Engineer: The target is the toxin CcdB from Desulfuromonadia: MAQFDVYENADPESRTVIPFLLDVQHDLHQKLATRTVIPLVPIFSTDMEIKKLCPRFKVMGQDVAMSTPEMAGYPVCDLGIKVMSLTEDRTEILGAIDFLLSGF

The starting antibody Fv, numbered sequentially along each chain, is: VH: QVQLQESGAEVMKPGASVKISCKATGYIDTKSAMEWVKQRPGHGLEWIGEINLSTGKAYYNEKFKGKATFTADTSSNTAYMQLSSLTSEDSAVYYCARRYGGPDYWGQGTTLTVSS VL: DIELTQSPATLSVTPGDSVSLSCRASQSIFGALHWYQQKSHESPRLLIKYATVLESGIPSRFSGSGSGTDFTLSINSVETEDFGMYFCQQRAGTQGTFGGGTKLEIK

Analyst: Every structure and binding outcome here comes from a prediction model, and none is measured.

Engineer: Is the VH Arg99→Lys/Gly101→Arg variant a weaker or stronger partner for the target?

Analyst: Far weaker, by prediction. In CDR-H3, VH Arg99 forms a salt bridge with target Glu8, and VH Gly101 grazes target Ile81. The variant has no reliable pose. Its added positive charge near target Arg15 may be unwelcome, but neither substitution is tested alone.

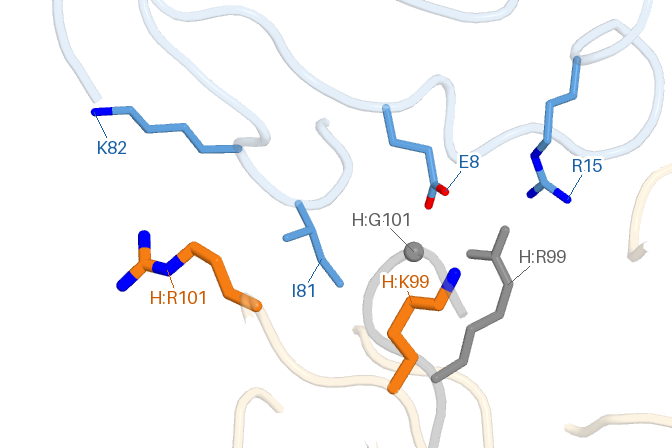
VH Arg99→Lys/Gly101→Arg laid onto the earlier pose near target Glu8, Arg15, Ile81 and Lys82, with old side chains gray, new ones orange and target residues blue. Here and below, any dashes link polar atoms that lie close in one sampled model; some don't hold up in repeat predictions, and the text doesn't count them.

Engineer: Does VH Arg99→His/Tyr100→Gln make a weaker binder?

Analyst: Not weaker, just about equivalent in the model, so the starting sequence remains the working design. VH His99 loses the salt bridge to target Glu8 but also the repulsion from Arg15. VH Gln100 rests against target Ile81, which the tyrosine only brushed, and VH Glu50 pairs with target Arg15. Gains and losses seem to cancel.

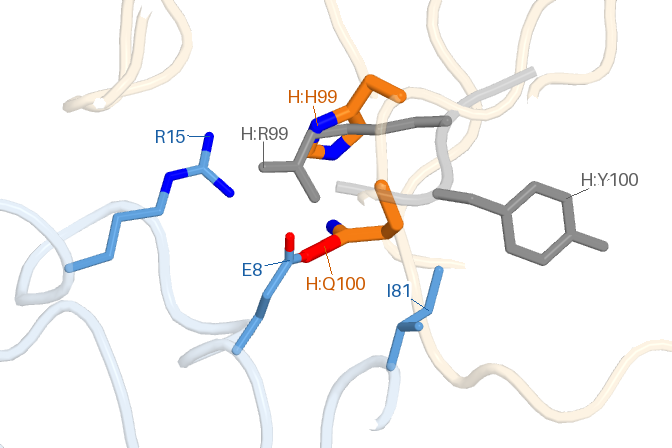
VH Arg99→His/Tyr100→Gln with target Glu8, Arg15 and Ile81.

Engineer: Tell me what VH Tyr100→Trp with VL Tyr50→Arg/Thr52→Met does to affinity.

Analyst: It lowers predicted affinity sharply. In CDR-L2, VL Tyr50 hydrogen-bonds to target Glu8 and lies against Phe20 and Met60, while VL Thr52 bonds to the Met60 backbone. No dependable pose remains. Losing an aromatic ring and a hydroxyl there could explain it, though the bulkier VH Trp100 may contribute.

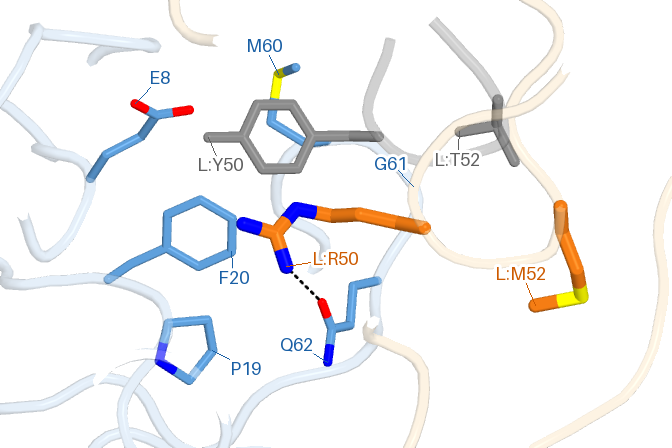
VL Tyr50→Arg/Thr52→Met with target Glu8, Phe20, Met60 and Gln62.

Engineer: Does VL Phe30→His/Gly31→Glu show enhanced affinity over the working design?

Analyst: No, greatly diminished in the prediction. VL Phe30, in CDR-L1, covers target Pro19, Pro42, Gln62 and Val64, and VL Gly31 just reaches Gln62. The model cannot place the variant with confidence. A polar ring and a carboxylate probably suit this largely nonpolar patch poorly.

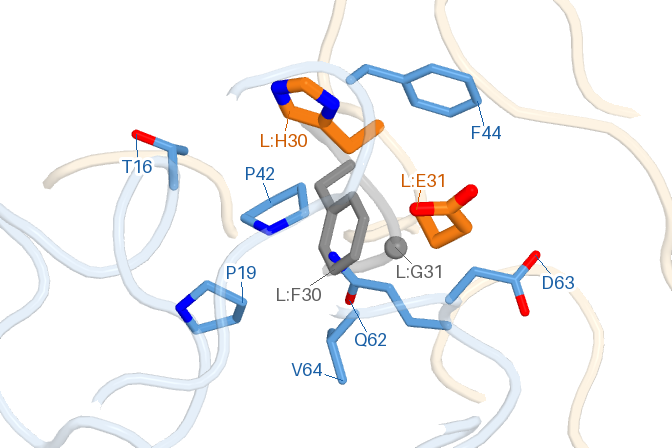
VL Phe30→His/Gly31→Glu with target Pro19, Pro42, Gln62 and Val64.

Engineer: Would dropping VL Thr52→Asp from the panel mean missing a better binder?

Analyst: No, drop it; predicted binding declines steeply. This substitution alone leaves no trustworthy pose. VL Thr52 hydrogen-bonds to the backbone of target Met60. If its hydroxyl is the donor, aspartate could not take over, and it would also bring charge to a hydrophobic spot.

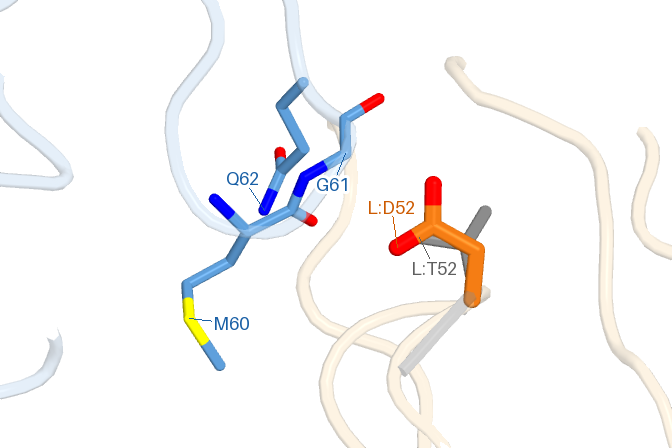
VL Thr52→Asp laid onto the earlier pose beside target Met60, Gly61 and Gln62.

Engineer: Would VL Ala32→Leu outcompete the working design for the target?

Analyst: Yes, the model suggests it would, and it becomes the working design. The CDR-L1 alanine makes no lasting contact, whereas leucine reaches target Arg15, presumably along the nonpolar part of its side chain. VH Arg99 no longer crowds that arginine, and VH Lys31, Thr55 and Tyr100 pick up target Leu79, Cys77 and Lys82, respectively. Filling one gap appears to seat both chains better.

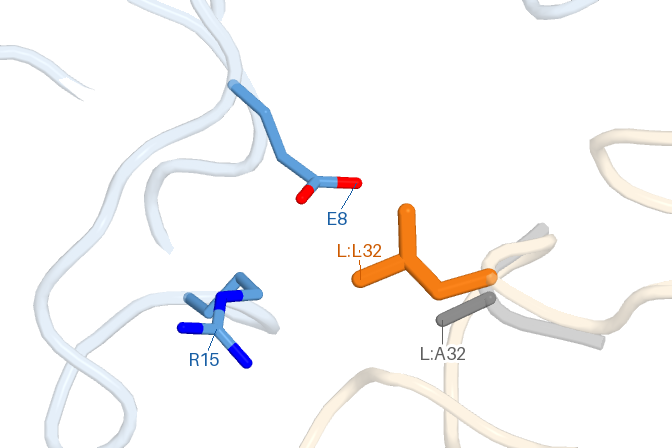
VL Ala32→Leu with target Glu8 and Arg15.

Engineer: Is VH Asn52→Asp a weaker or stronger partner?

Analyst: Apparently neither, as modelled, so it is not kept. The CDR-H2 asparagine only skims target Leu79, and aspartate makes no steady contact, so little seems at stake there. VH Tyr100 loses target Lys82 and VL Tyr50 loses a backbone hydrogen bond to target Gln62, without evident cost.

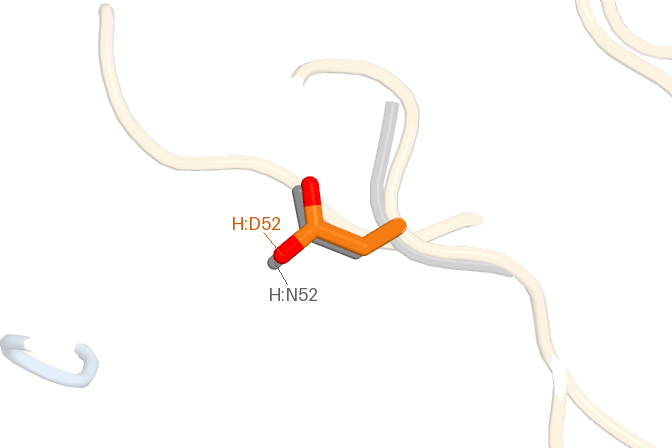
VH Asn52→Asp, with the old binder laid onto the new pose and no target residue near enough to draw.

Engineer: Does VH Asn52→Asp with VL Ala51→Leu/Ala92→Leu weaken binding?

Analyst: Yes, it is predicted to be much weaker, with no convincing pose. VL Ala51 lies at the edge of target Gln62, and VL Ala92, in CDR-L3, bonds through its backbone to target Arg15. Since the aspartate alone is neutral, one or both leucines are the likelier cause, perhaps through crowding.

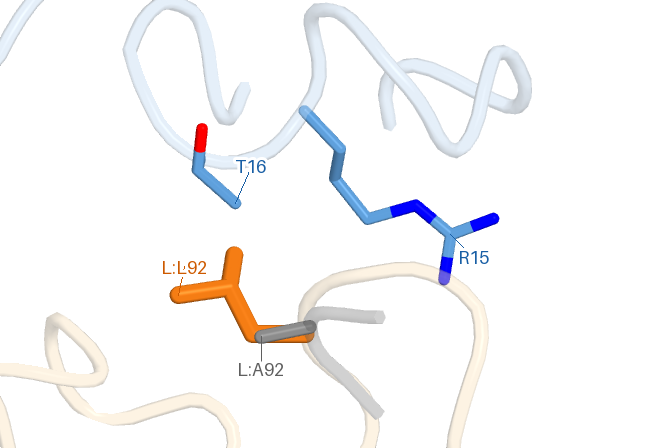
VL Ala92→Leu with target Arg15 and Thr16.

Engineer: What does VL Arg91→His/Thr94→Ile do to affinity?

Analyst: It raises predicted affinity, and both substitutions enter the working design. VL His91 keeps the backbone hydrogen bond to target Arg15 without setting one arginine against another. VL Ile94 touches target Pro12 and Glu13, where threonine now reaches only Pro12. Less repulsion and more packing could both help, even though VH Arg99 comes near target Arg15 again and VH Thr55 and Tyr100 each lose a contact.

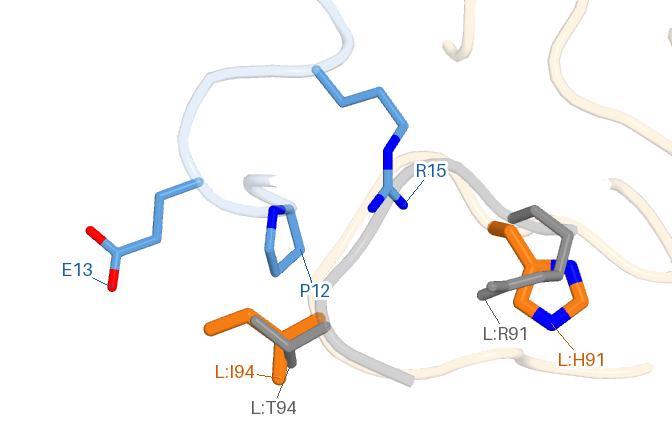
VL Arg91→His/Thr94→Ile with target Pro12, Glu13 and Arg15.

Engineer: Does VH Tyr59→Phe with VL Phe30→Leu/Tyr50→His enhance affinity?

Analyst: No, computed affinity is greatly diminished, and the pose moves. VH Phe59 still meets target Pro12. VL Leu30 keeps target Pro19 and Pro42 but trades Gln62 and Val64 for Thr16. VL His50 retains target Met60 while losing Phe20 and the hydrogen bond to Glu8. The VL substitutions look more costly, but their shares cannot be separated.

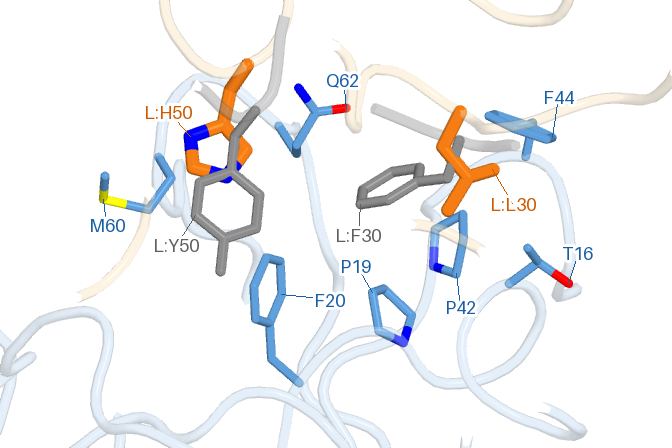
VL Phe30→Leu/Tyr50→His with target Thr16, Pro19, Phe20, Pro42, Met60 and Gln62.

Engineer: If I drop VL Phe30→Ile/Lys49→Met/His91→Tyr, do I miss a better binder?

Analyst: No, expected binding falls a long way. VL Ile30 touches target Pro19 and Phe44 but gives up Pro42, Gln62 and Val64. VL Met49, in the framework, gains packing on target Met60, and VL Tyr91 preserves the backbone bond to target Arg15. The reduced coverage at VL position 30 may matter, as may a lost hydrogen bond from VL Ser67 to target Gln62.

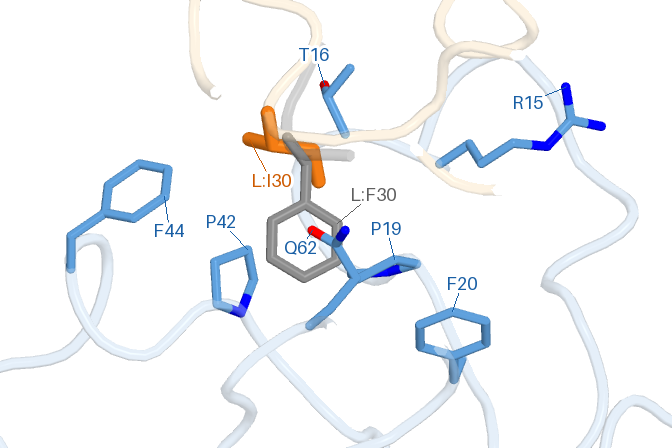
VL Phe30→Ile with target Pro19, Pro42, Phe44 and Gln62.

Engineer: Would VH Lys31→Glu with VL Ile29→Leu/Ala92→Pro outcompete the working design?

Analyst: No, the model expects it to lose. VH Lys31, in CDR-H1, bonds to the backbone of target Leu79 and leans on Ile81, whereas glutamate hardly reaches Leu79, possibly deterred by nearby Asp78. VL Leu29 loses a faint touch on target Thr16. The pose shifts, and although VL Pro92 gains a backbone bond to target Arg15, VL Leu32 and His91 both lose their hold on that residue.

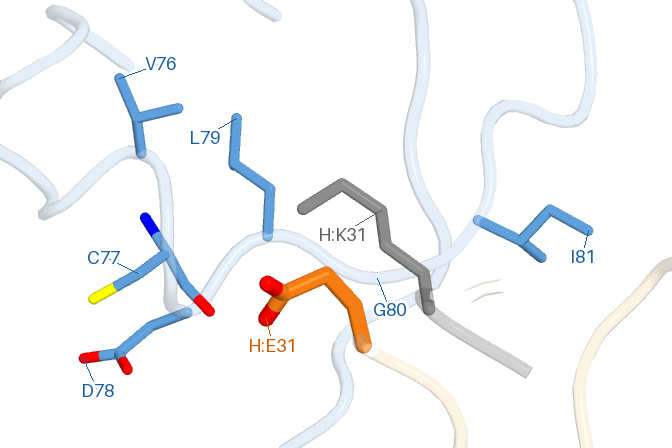
VH Lys31→Glu with target Asp78, Leu79 and Ile81.

Engineer: Is VL Gly31→Phe a weaker or stronger partner?

Analyst: Weaker, the prediction says. The new ring lies against target Pro19, Phe20 and Gln62, far more than glycine reaches. But the pose shifts: VL Phe30 leaves target Gln62 and Val64 for Thr16, and VL Ser67 loses its bond to target Gln62. The adjacent rings may be competing for one patch.

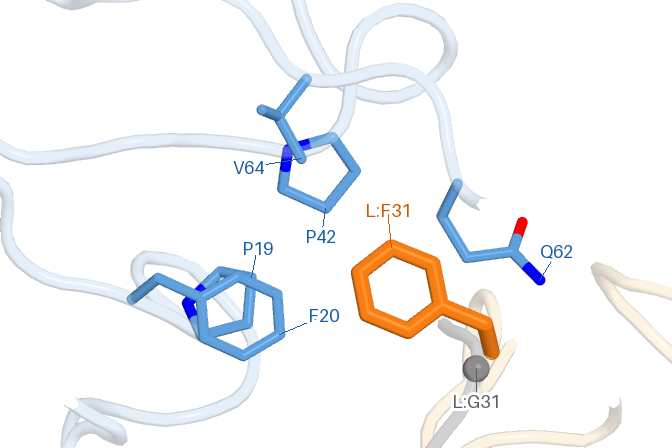
VL Gly31→Phe with target Pro19, Phe20, Pro42, Gln62 and Val64.

Engineer: Does VH Ser54→His with VL Gly31→Phe make a weaker binder?

Analyst: Yes, weaker than the working design, as modelled. Neither serine nor histidine at this CDR-H2 position holds a contact. VL Phe31 again covers target Pro19, Phe20 and Gln62, while VL Phe30 again loses target Gln62 and Val64, and the VL Ser67 bond breaks.

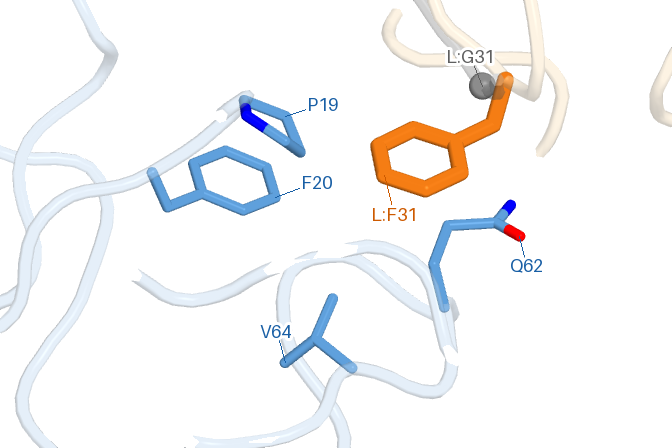
VL Gly31→Phe with target Pro19, Phe20, Gln62 and Val64.

Engineer: Tell me what VH Ser54→His with VL Phe30→Val/Gly31→Phe does to affinity.

Analyst: It raises it in the prediction, and all three join the working design. VL Val30 sits on target Thr16 and Pro42, leaving Pro19, Phe20 and Gln62 to VL Phe31. VH His54 only brushes target Val76. The pose shifts, and VH Lys31 gains target Met1, Tyr7 and a backbone bond with Lys82, while VH Tyr59 loses target Pro12. Only the valine differs from the previous step, so it makes the difference in this setting, probably by giving the neighbouring ring room.

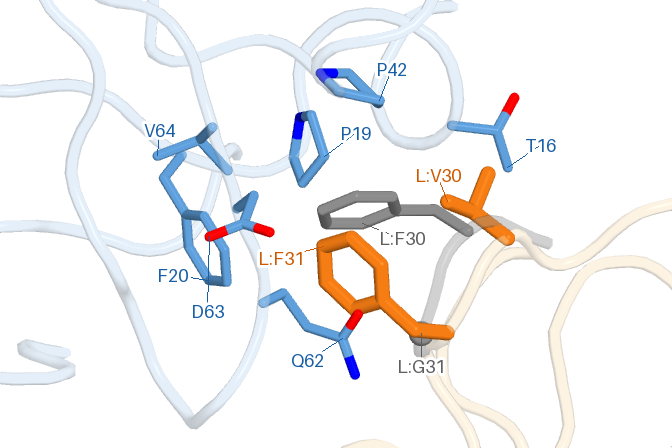
VL Phe30→Val/Gly31→Phe with target Thr16, Pro19, Phe20, Pro42 and Gln62.

Engineer: Does VH Tyr100→Ile show enhanced affinity?

Analyst: No, modelled affinity is diminished. The tyrosine now lies against target Lys82, while isoleucine only grazes Ile81 and Lys82. VH Lys31 also loses its contacts with target Met1, Tyr7 and Lys82. In this pose, the longer side chain seems to help hold VH in place.

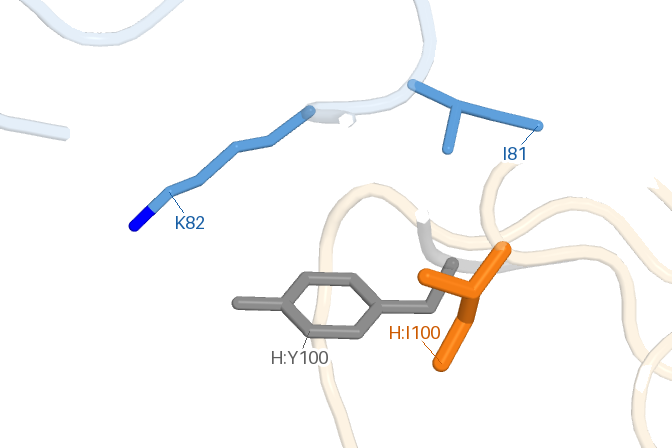
VH Tyr100→Ile with target Ile81 and Lys82.

Engineer: Would dropping VL Ala92→Gly mean missing a better binder?

Analyst: No, drop it; predicted binding declines. Alanine lightly touches target Pro12, Arg15 and Thr16, and glycine keeps only Pro12 and Thr16, while VL Thr52 gains a hydrogen bond to target Gln62. These small differences hardly explain the result; a more flexible CDR-L3 is one possibility.

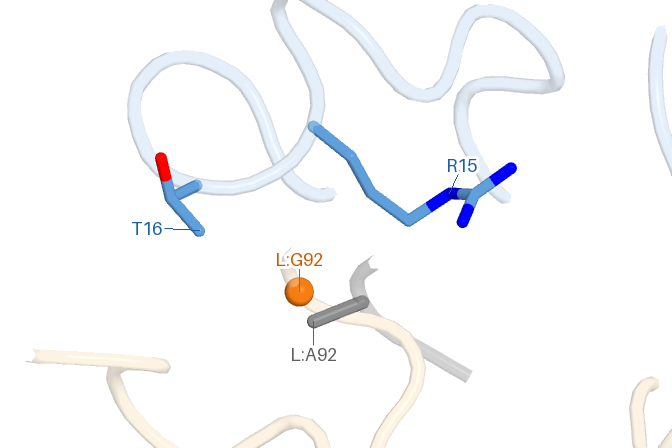
VL Ala92→Gly with target Arg15 and Thr16.

Engineer: Which design comes out best overall?

Analyst: The one carrying VH Ser54→His and VL Phe30→Val/Gly31→Phe/Ala32→Leu/Arg91→His/Thr94→Ile. It has a confidently modelled interface and is predicted to bind far better than the start. Its sequence is: VH: QVQLQESGAEVMKPGASVKISCKATGYIDTKSAMEWVKQRPGHGLEWIGEINLHTGKAYYNEKFKGKATFTADTSSNTAYMQLSSLTSEDSAVYYCARRYGGPDYWGQGTTLTVSS VL: DIELTQSPATLSVTPGDSVSLSCRASQSIVFLLHWYQQKSHESPRLLIKYATVLESGIPSRFSGSGSGTDFTLSINSVETEDFGMYFCQQHAGIQGTFGGGTKLEIK

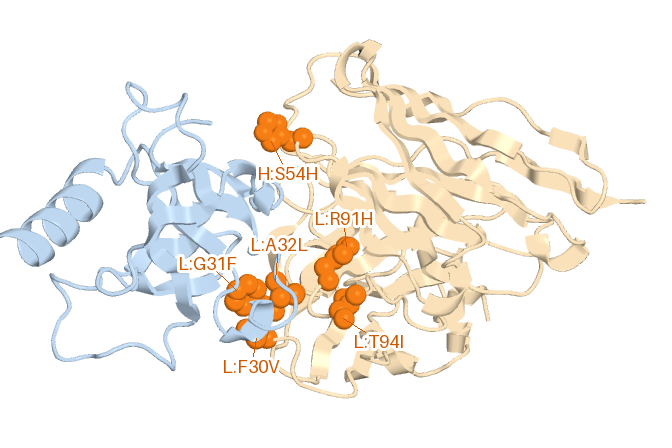
The final complex, with the target pale blue, the binder pale orange and side chains that differ from the start as orange spheres.

Engineer: What does this target want from a binder?

Analyst: The predictions favor nonpolar side chains sized to fit together over target Pro19, Phe20, Pro42 and Met60: a small valine at VL 30 beside phenylalanine at VL 31, with VL Tyr50 and Val53 covering Met60. Around target Arg15, they favor leucine at VL 32 and backbone hydrogen bonds from VL His91 and Gly93, with alanine at VL 92 and isoleucine at VL 94 against target Pro12.

On VH, the favored design pairs Arg99 with target Glu8, though an earlier variant does as well without that bridge, and Lys57 with target Asp78. VH Lys31 and Tyr100 hold target Lys82, helped by a backbone bond from VH Gly101.

The predictions argue against aspartate at VL 52, phenylalanines at both VL 30 and 31, glycine at VL 92 and isoleucine at VH 100. Less certainly, since the evidence comes from combined substitutions, they discourage polar residues at VL 30 and 31, replacing VL Tyr50, bulk at VL 51 or 92, an acid at VH 31 and extra positive charge near target Arg15.